Client: The target is coronamic acid synthetase from Pseudomonadota, possibly just one domain: MTEQVFRSIDHVAYATRDAARAAAFYEALGFEKIVDAQPIEAFGVHITKLRSPVGEIVELVEPFRDNSVVSRLLLDVEACLYHVAFRVDDMTLAGQALRAQGALTITEPMDIPYPATPAHRTMKASHMYHPSIGLFEITG

The starting antibody Fv is: VH: QVQLQESGPGLVKPSQTLSLTCTVSGYFDNPFFFWNWIRQHPGKGLEWIGYIRYRGTTNYNPSLKSRVTISRDTSKNQFSLKLSSVTAADTAVYYCARQVFIFWYWGQGTLVTVSS VL: DVVMTQSPLSLPVTLGQPASISCRSSQSFLDENGSSSVEWFQQRPGQSPRLLIYGASSLISGVPDRFSGSGSGTDFTLKISRVEAEDVGVYYCYQFLGHSATFGQGTKLEIK

The predicted pose of the binder on its target:
Amino acid sequence: MTEQVFRSIDHVAYATRDAARAAAFYEALGFEKIVDAQPIEAFGVHITKLRSPVGEIVELVEPFRDNSVVSRLLLDVEACLYHVAFRVDDMTLAGQALRAQGALTITEPMDIPYPATPAHRTMKASHMYHPSIGLFEITG
Amino acid sequence: QVQLQESGPGLVKPSQTLSLTCTVSGYFDNPFFFWNWIRQHPGKGLEWIGYIRYRGTTNYNPSLKSRVTISRDTSKNQFSLKLSSVTAADTAVYYCARQVFIFWYWGQGTLVTVSS
Amino acid sequence: DVVMTQSPLSLPVTLGQPASISCRSSQSFLDENGSSSVEWFQQRPGQSPRLLIYGASSLISGVPDRFSGSGSGTDFTLKISRVEAEDVGVYYCYQFLGHSATFGQGTKLEIK
Repeated sequence: MTEQVFRSIDHVAYATRDAARAAAFYEALGFEKIVDAQPIEAFGVHITKLRSPVGEIVELVEPFRDNSVVSRLLLDVEACLYHVAFRVDDMTLAGQALRAQGALTITEPMDIPYPATPAHRTMKASHMYHPSIGLFEITG
Repeated sequence: QVQLQESGPGLVKPSQTLSLTCTVSGYFDNPFFFWNWIRQHPGKGLEWIGYIRYRGTTNYNPSLKSRVTISRDTSKNQFSLKLSSVTAADTAVYYCARQVFIFWYWGQGTLVTVSS
Repeated sequence: DVVMTQSPLSLPVTLGQPASISCRSSQSFLDENGSSSVEWFQQRPGQSPRLLIYGASSLISGVPDRFSGSGSGTDFTLKISRVEAEDVGVYYCYQFLGHSATFGQGTKLEIK
């Protein structure tokens, strides 16, 4: 609690109507697809993740139904910036600290079914909002 | 937490314009926030009236569209409903609500009676 | 326009017994990638509506797990495995399609 709340930037997420085409763009620039169209049923989206040659992660969020978390963002555009996601050590403590700084919790932490990784076999995500920085996500 | 509160006259005469204001603890003008009006007739269900969103863009229930105007005053953290040419059929509890993605936060509701 | 039809409209239930509410959307085949989904709202007497279930089957934090939702396409169901006194109220299904939102007629749940 006396340390930094955010450990690192986990990824930058874009909403897109066509994740396959967007992924092809990044792959042509040397990015490696590490998660391919993983469904997140609760949010009505497929998640694609790409890793840059230097290790930065771009996440492409594609709706598969009209009432997904990104459908309203895409009403007038083909793609847009959605959020920056920050890695935290403890989702509950981080959420409390961020709310004390004036952030709003938009979605409570929920499990995201990503492929297993050495650091995180099960990861949680929570959307939050602060008037000074907009929508962001915490994950841990 | 977000607070939303409806205000306006509780009694409106037929053929007049019903006018309500929602005061919010923070009105955010960006693509994520949708600001809704919903009503509930006595003994009947909920009816979505419309929303106002980013840059003042509105969408209305097609059955009410010809009589509805939703507007905002962002400097006062308010958005408002006007419903013209009211009849007794417009008697209802009127709610304002904030929507982000598919999640809703509702005001307490205010009863508006249309009567001579 | 989309019409959401709920059944039953009135549901008297004995405490501790299950309850089931269905919702049908008049939506056609506008979604090329498959399914529409619904949200379920609960309105207790004298209170504003609150969201219970989103994405047809995902519970909002704090909603008891005796509530469940299922369905896809045009047919959806809300179930309460064991009705408690606090469950009295009106239940609405809801869809946001295109630029419009639509509620079902509501199902009034009462204790017998």

Where does it sit?

Consultant: Across a hydrophobic patch including target L73, Y82, I106, Y129 and L135, bordered by polar N67, R72 and D76. Binder residues carry HC or LC for heavy or light chain, numbered sequentially along each, and unlabelled residues are the target's. All structures and outcomes here come from computation, not experiment.

Client: LC S37 hydrogen-bonds to N67 through the backbone. Is LC S37->K a poorer binder than the start, our reference?

Consultant: Yes, it is predicted to be far poorer, with no reliable pose. A long, positive lysine may fit badly beside R65.

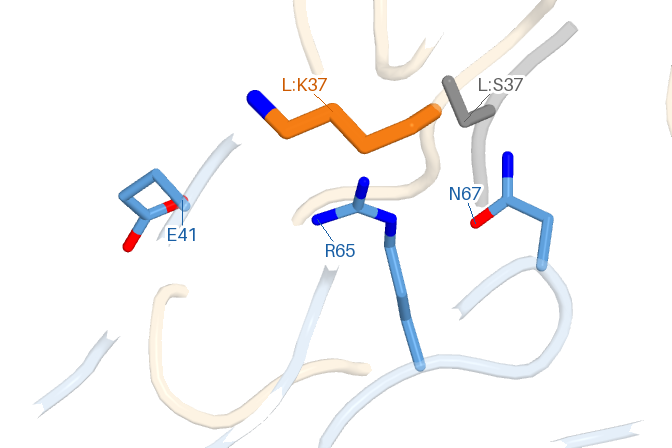
LC S37->K near E41, R65 and N67, with the old side chain gray, the new orange and the target blue. Each close-up shows one of several predicted models, with close polar atoms joined by dashes; the description keeps to bonds found in a majority of the models.

Client: LC S58 grazes A42. Imagine only LC S58->D differs. How would affinity compare?

Consultant: Lower than the reference, as modelled. Aspartate packs on A42, perhaps shedding water without finding a partner for its charge.

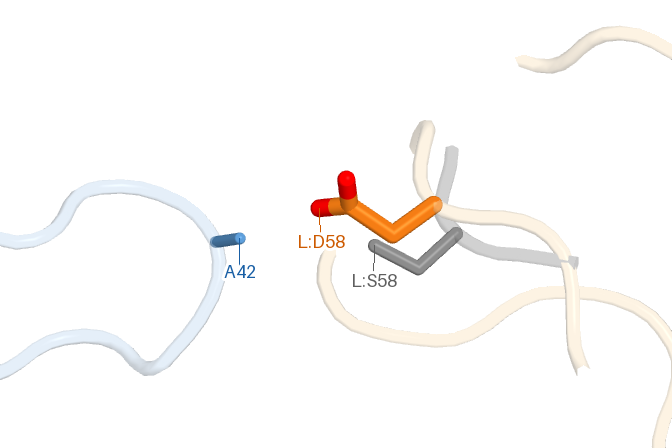
LC S58->D beside A42.

Client: HC I102 rests on N67, and LC G55 skims R65. Does HC I102->T + LC G55->W improve binding?

Consultant: No, predicted binding is much worse, and the pose becomes uncertain. Tryptophan may not fit where glycine sat, but either edit could be responsible.

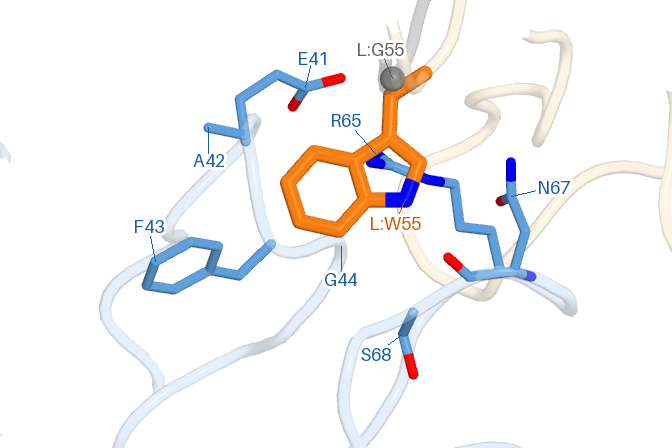
LC G55->W overlaid on the reference pose near A42, F43, R65 and N67.

Client: HC R53 forms a salt bridge with D76. Is HC R53->K a poorer binder?

Consultant: No, it is computed to be about equivalent, so the reference stays. Lysine keeps the bridge, suggesting that positive charge is what matters.

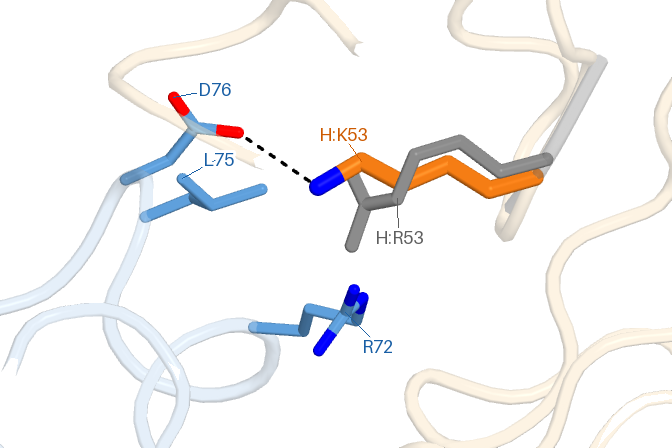
HC R53->K with R72, L75 and D76.

Client: HC R98 lightly touches L104 and I106, and LC S37 has its bond to N67. How would HC R98->N + LC S37->K compare?

Consultant: Far lower predicted affinity, with no dependable pose. The lysine did that alone, so this step says little about the asparagine.

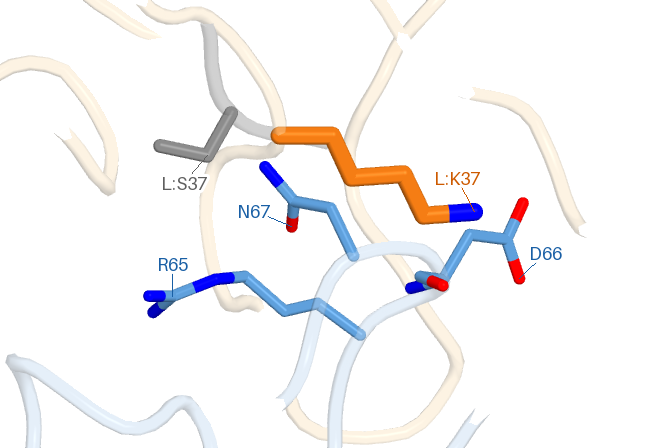
LC S37->K overlaid on the reference pose by R65, D66 and N67.

Client: HC N30 hydrogen-bonds to Y129. Does HC N30->M help?

Consultant: No, modelled binding is far worse, and no pose is convincing. Methionine probably cannot keep that bond and may be too long here.

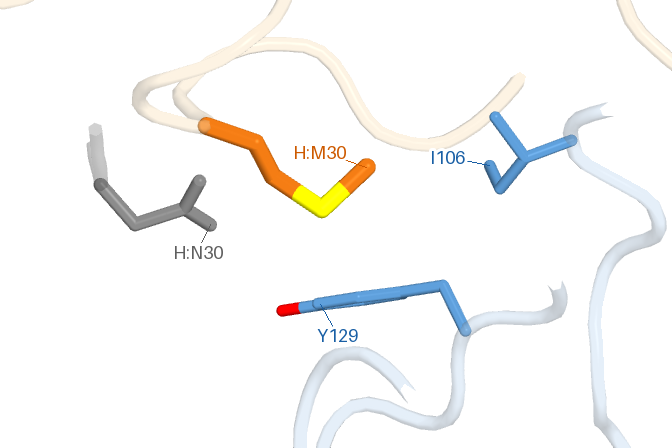
HC N30->M near I106 and Y129.

Client: LC H99 lies against L75. Is LC H99->R a poorer binder?

Consultant: No, it is predicted to bind better and becomes the reference. Arginine hydrogen-bonds to the L75 backbone and forms a salt bridge with D76, likely thanks to its reach and charge.

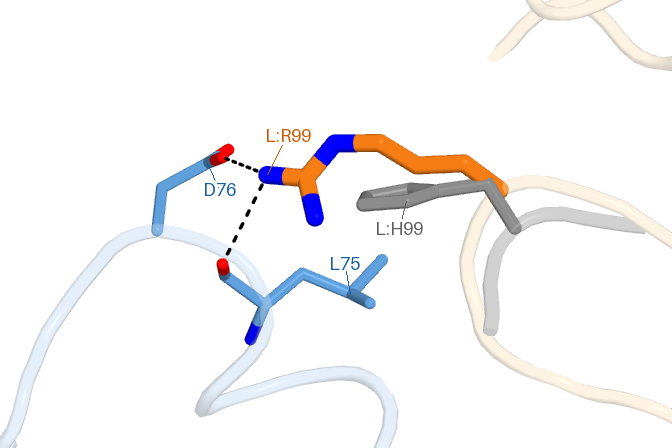
LC H99->R with L75 and D76.

Client: HC F32 packs against L73, Y82 and L135, while LC G34 brushes F64. Imagine HC F32->H + LC G34->L. What happens to affinity?

Consultant: It is expected to fall sharply, and the pose is unresolved. Histidine may be too polar for that patch, or leucine may strain a loop that needs glycine.

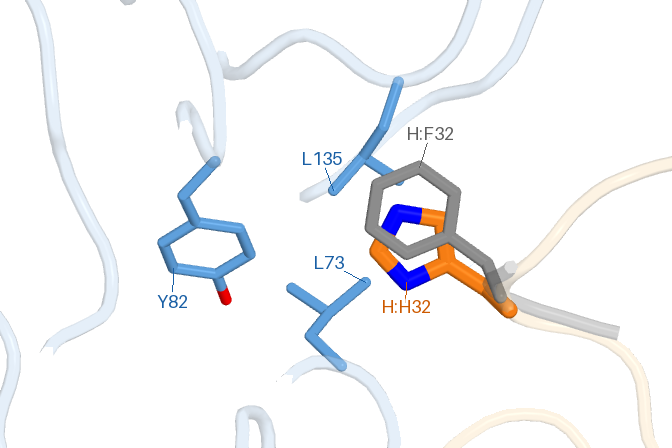
HC F32->H overlaid on the reference pose among L73, Y82 and L135.

Client: HC F34 contacts R72 and L75, and LC F96 contacts N67 and R72. Does HC F34->W + LC F96->W improve binding?

Consultant: No, it is predicted to be much worse. Both keep their partners and LC W96 adds D66, S71 and L75, but HC F28 and HC N30 lose contacts with Y129. The larger rings may shift the whole interface.

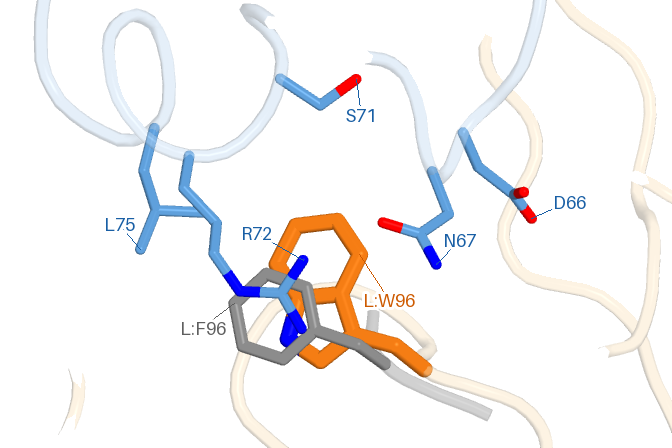
LC F96->W among D66, N67, S71, R72 and L75.

Client: HC F101 touches V69, Y82, I106, T107, H127 and L135, with a backbone bond to R72. LC S37 now just grazes R65. Is HC F101->L + LC S37->T poorer?

Consultant: No, it is a better binder by prediction, and both edits carry forward. Leucine gives up I106, T107 and the R72 bond but gains L73, while threonine packs on R65 and N67. LC D31 also leaves its like-charged neighbour D66. The fit may be easier, though neither edit can take the credit alone.

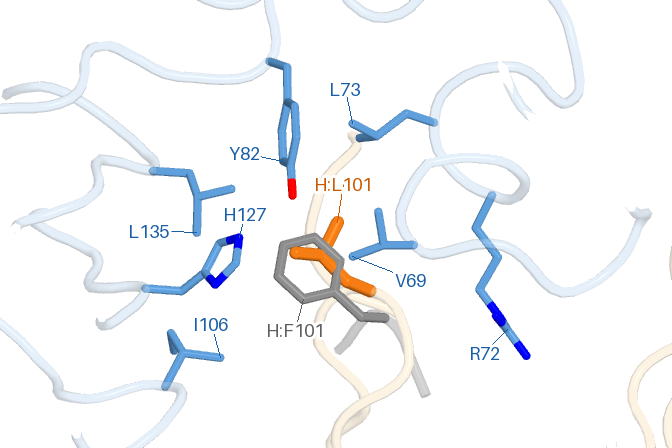
HC F101->L among V69, L73, Y82, H127 and L135.

Client: HC F32 sits on L73 and L135, and HC V100 on I106. How would HC F32->H + HC V100->I compare?

Consultant: Computed affinity is far below the reference. Those contacts persist, and histidine adds a hydrogen bond to the Y82 backbone. That may not repay burying a polar ring, although the isoleucine could also be at fault.

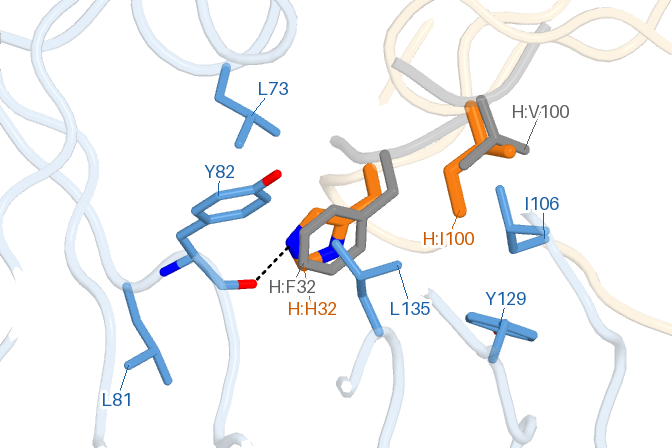
HC F32->H + HC V100->I near L73, Y82, I106 and L135.

Client: HC N30 bonds to Y129, and HC Q99 leans on R72. Does HC N30->S + HC Q99->Y improve things?

Consultant: No, predicted binding worsens. Tyrosine still meets R72, while serine touches Y129 without the hydrogen bond. Losing that bond or adding the ring's bulk could explain it.

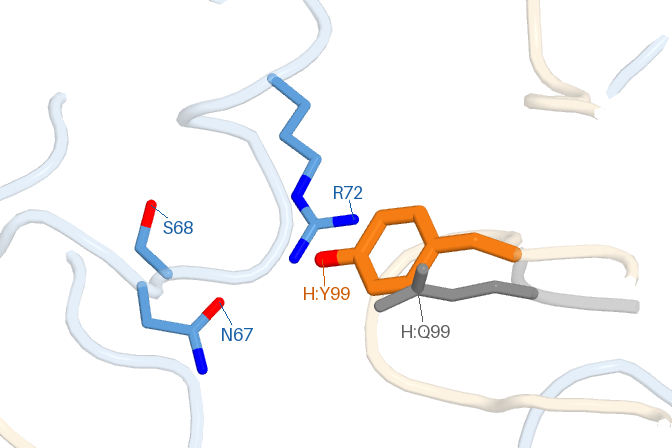
HC Q99->Y near N67, S68 and R72.

Client: HC N59 has no lasting target contact, and HC F103 covers I106 and T107. Is HC N59->D + HC F103->A a poorer binder?

Consultant: No, it is modelled as better and becomes the reference. Aspartate makes no steady contact either, and alanine keeps only I106. HC Y27 takes over Y129 from HC F28 and bonds to the G102 backbone. Similar shifts appeared in poorer variants, so the contacts don't explain the gain.

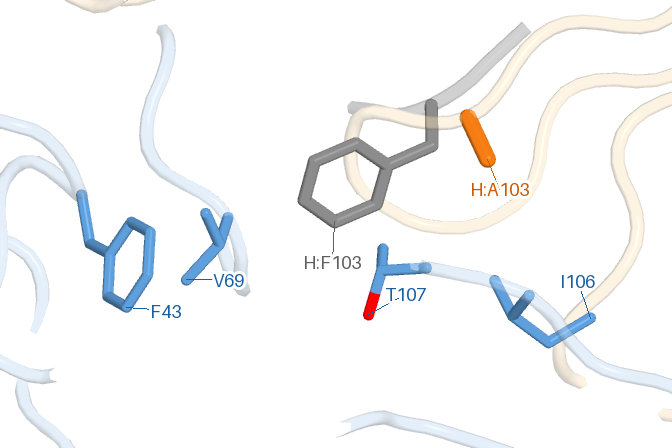
HC F103->A near F43, V69, I106 and T107.

Client: HC F33 packs on L104 and Y129, and LC G98 hardly reaches D66. Imagine HC F33->R + LC G98->Y. How would affinity compare?

Consultant: Much lower, the prediction says. Arginine hydrogen-bonds to Y129 but loses L104, and tyrosine gains nothing at D66. Charge on a hydrophobic surface, or replacing a flexible glycine, may be the cost.

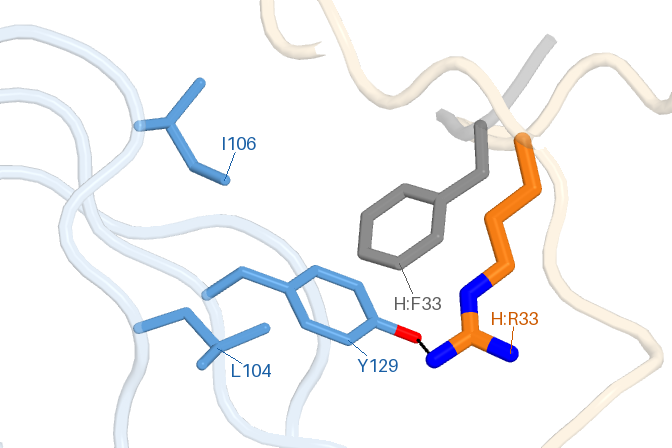
HC F33->R with L104, I106 and Y129.

Client: HC F32 now touches L73, Y129, G134 and L135, and LC S58 grazes A42. Does HC F32->V + LC S58->D improve binding?

Consultant: No, it is expected to be worse. Valine keeps only L73 and L135, and aspartate again presses on A42. That aspartate was unfavorable alone, so valine's share is unclear.

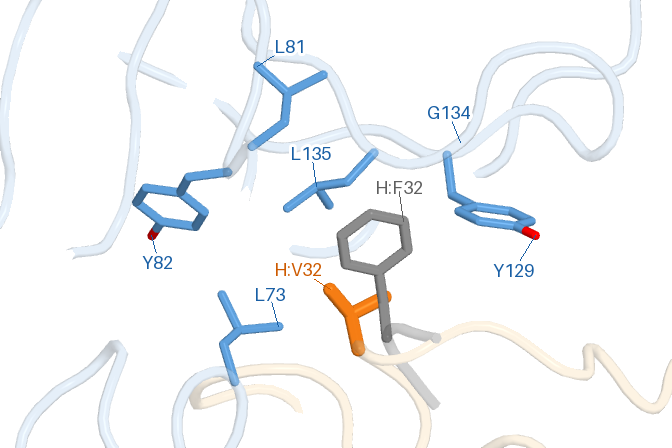
HC F32->V near L73, Y129, G134 and L135.

Client: Which design is best overall?

Consultant: The one carrying HC N59->D + HC F101->L + HC F103->A + LC S37->T + LC H99->R. It has a confidently modelled interface and is predicted to bind far better than the start: VH: QVQLQESGPGLVKPSQTLSLTCTVSGYFDNPFFFWNWIRQHPGKGLEWIGYIRYRGTTDYNPSLKSRVTISRDTSKNQFSLKLSSVTAADTAVYYCARQVLIAWYWGQGTLVTVSS VL: DVVMTQSPLSLPVTLGQPASISCRSSQSFLDENGSSTVEWFQQRPGQSPRLLIYGASSLISGVPDRFSGSGSGTDFTLKISRVEAEDVGVYYCYQFLGRSATFGQGTKLEIK

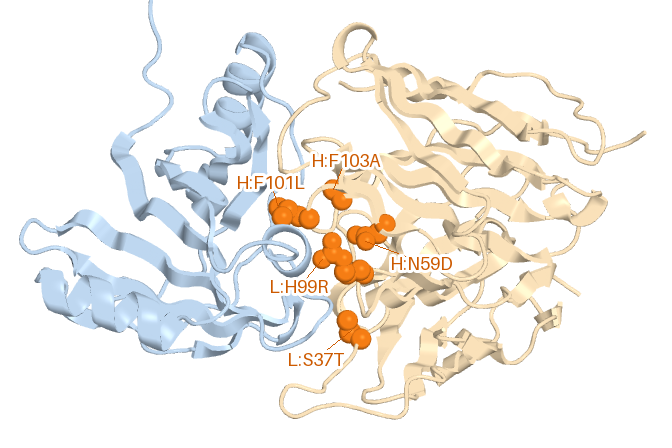
The final complex, with the target pale blue, the binder pale orange and changed side chains as orange spheres.

Client: So what does this target want?

Consultant: The predictions favor positive charge facing D76, with arginine at LC 99 and arginine or lysine at HC 53. They favor hydrophobic cover for the central patch: phenylalanine at HC 32 and HC 33, valine at HC 100 and leucine at HC 101. The best design also keeps asparagine at HC 30 beside Y129 and phenylalanine at HC 34 and LC 96 against R72, with small side chains at LC 37 and HC 103.

They disfavor lysine at LC 37, methionine at HC 30 and aspartate at LC 58. Less certainly, since these edits came in pairs, they argue against polar replacements at HC 32 and HC 33, larger rings around R72, and bulky side chains in place of the LC loop glycines.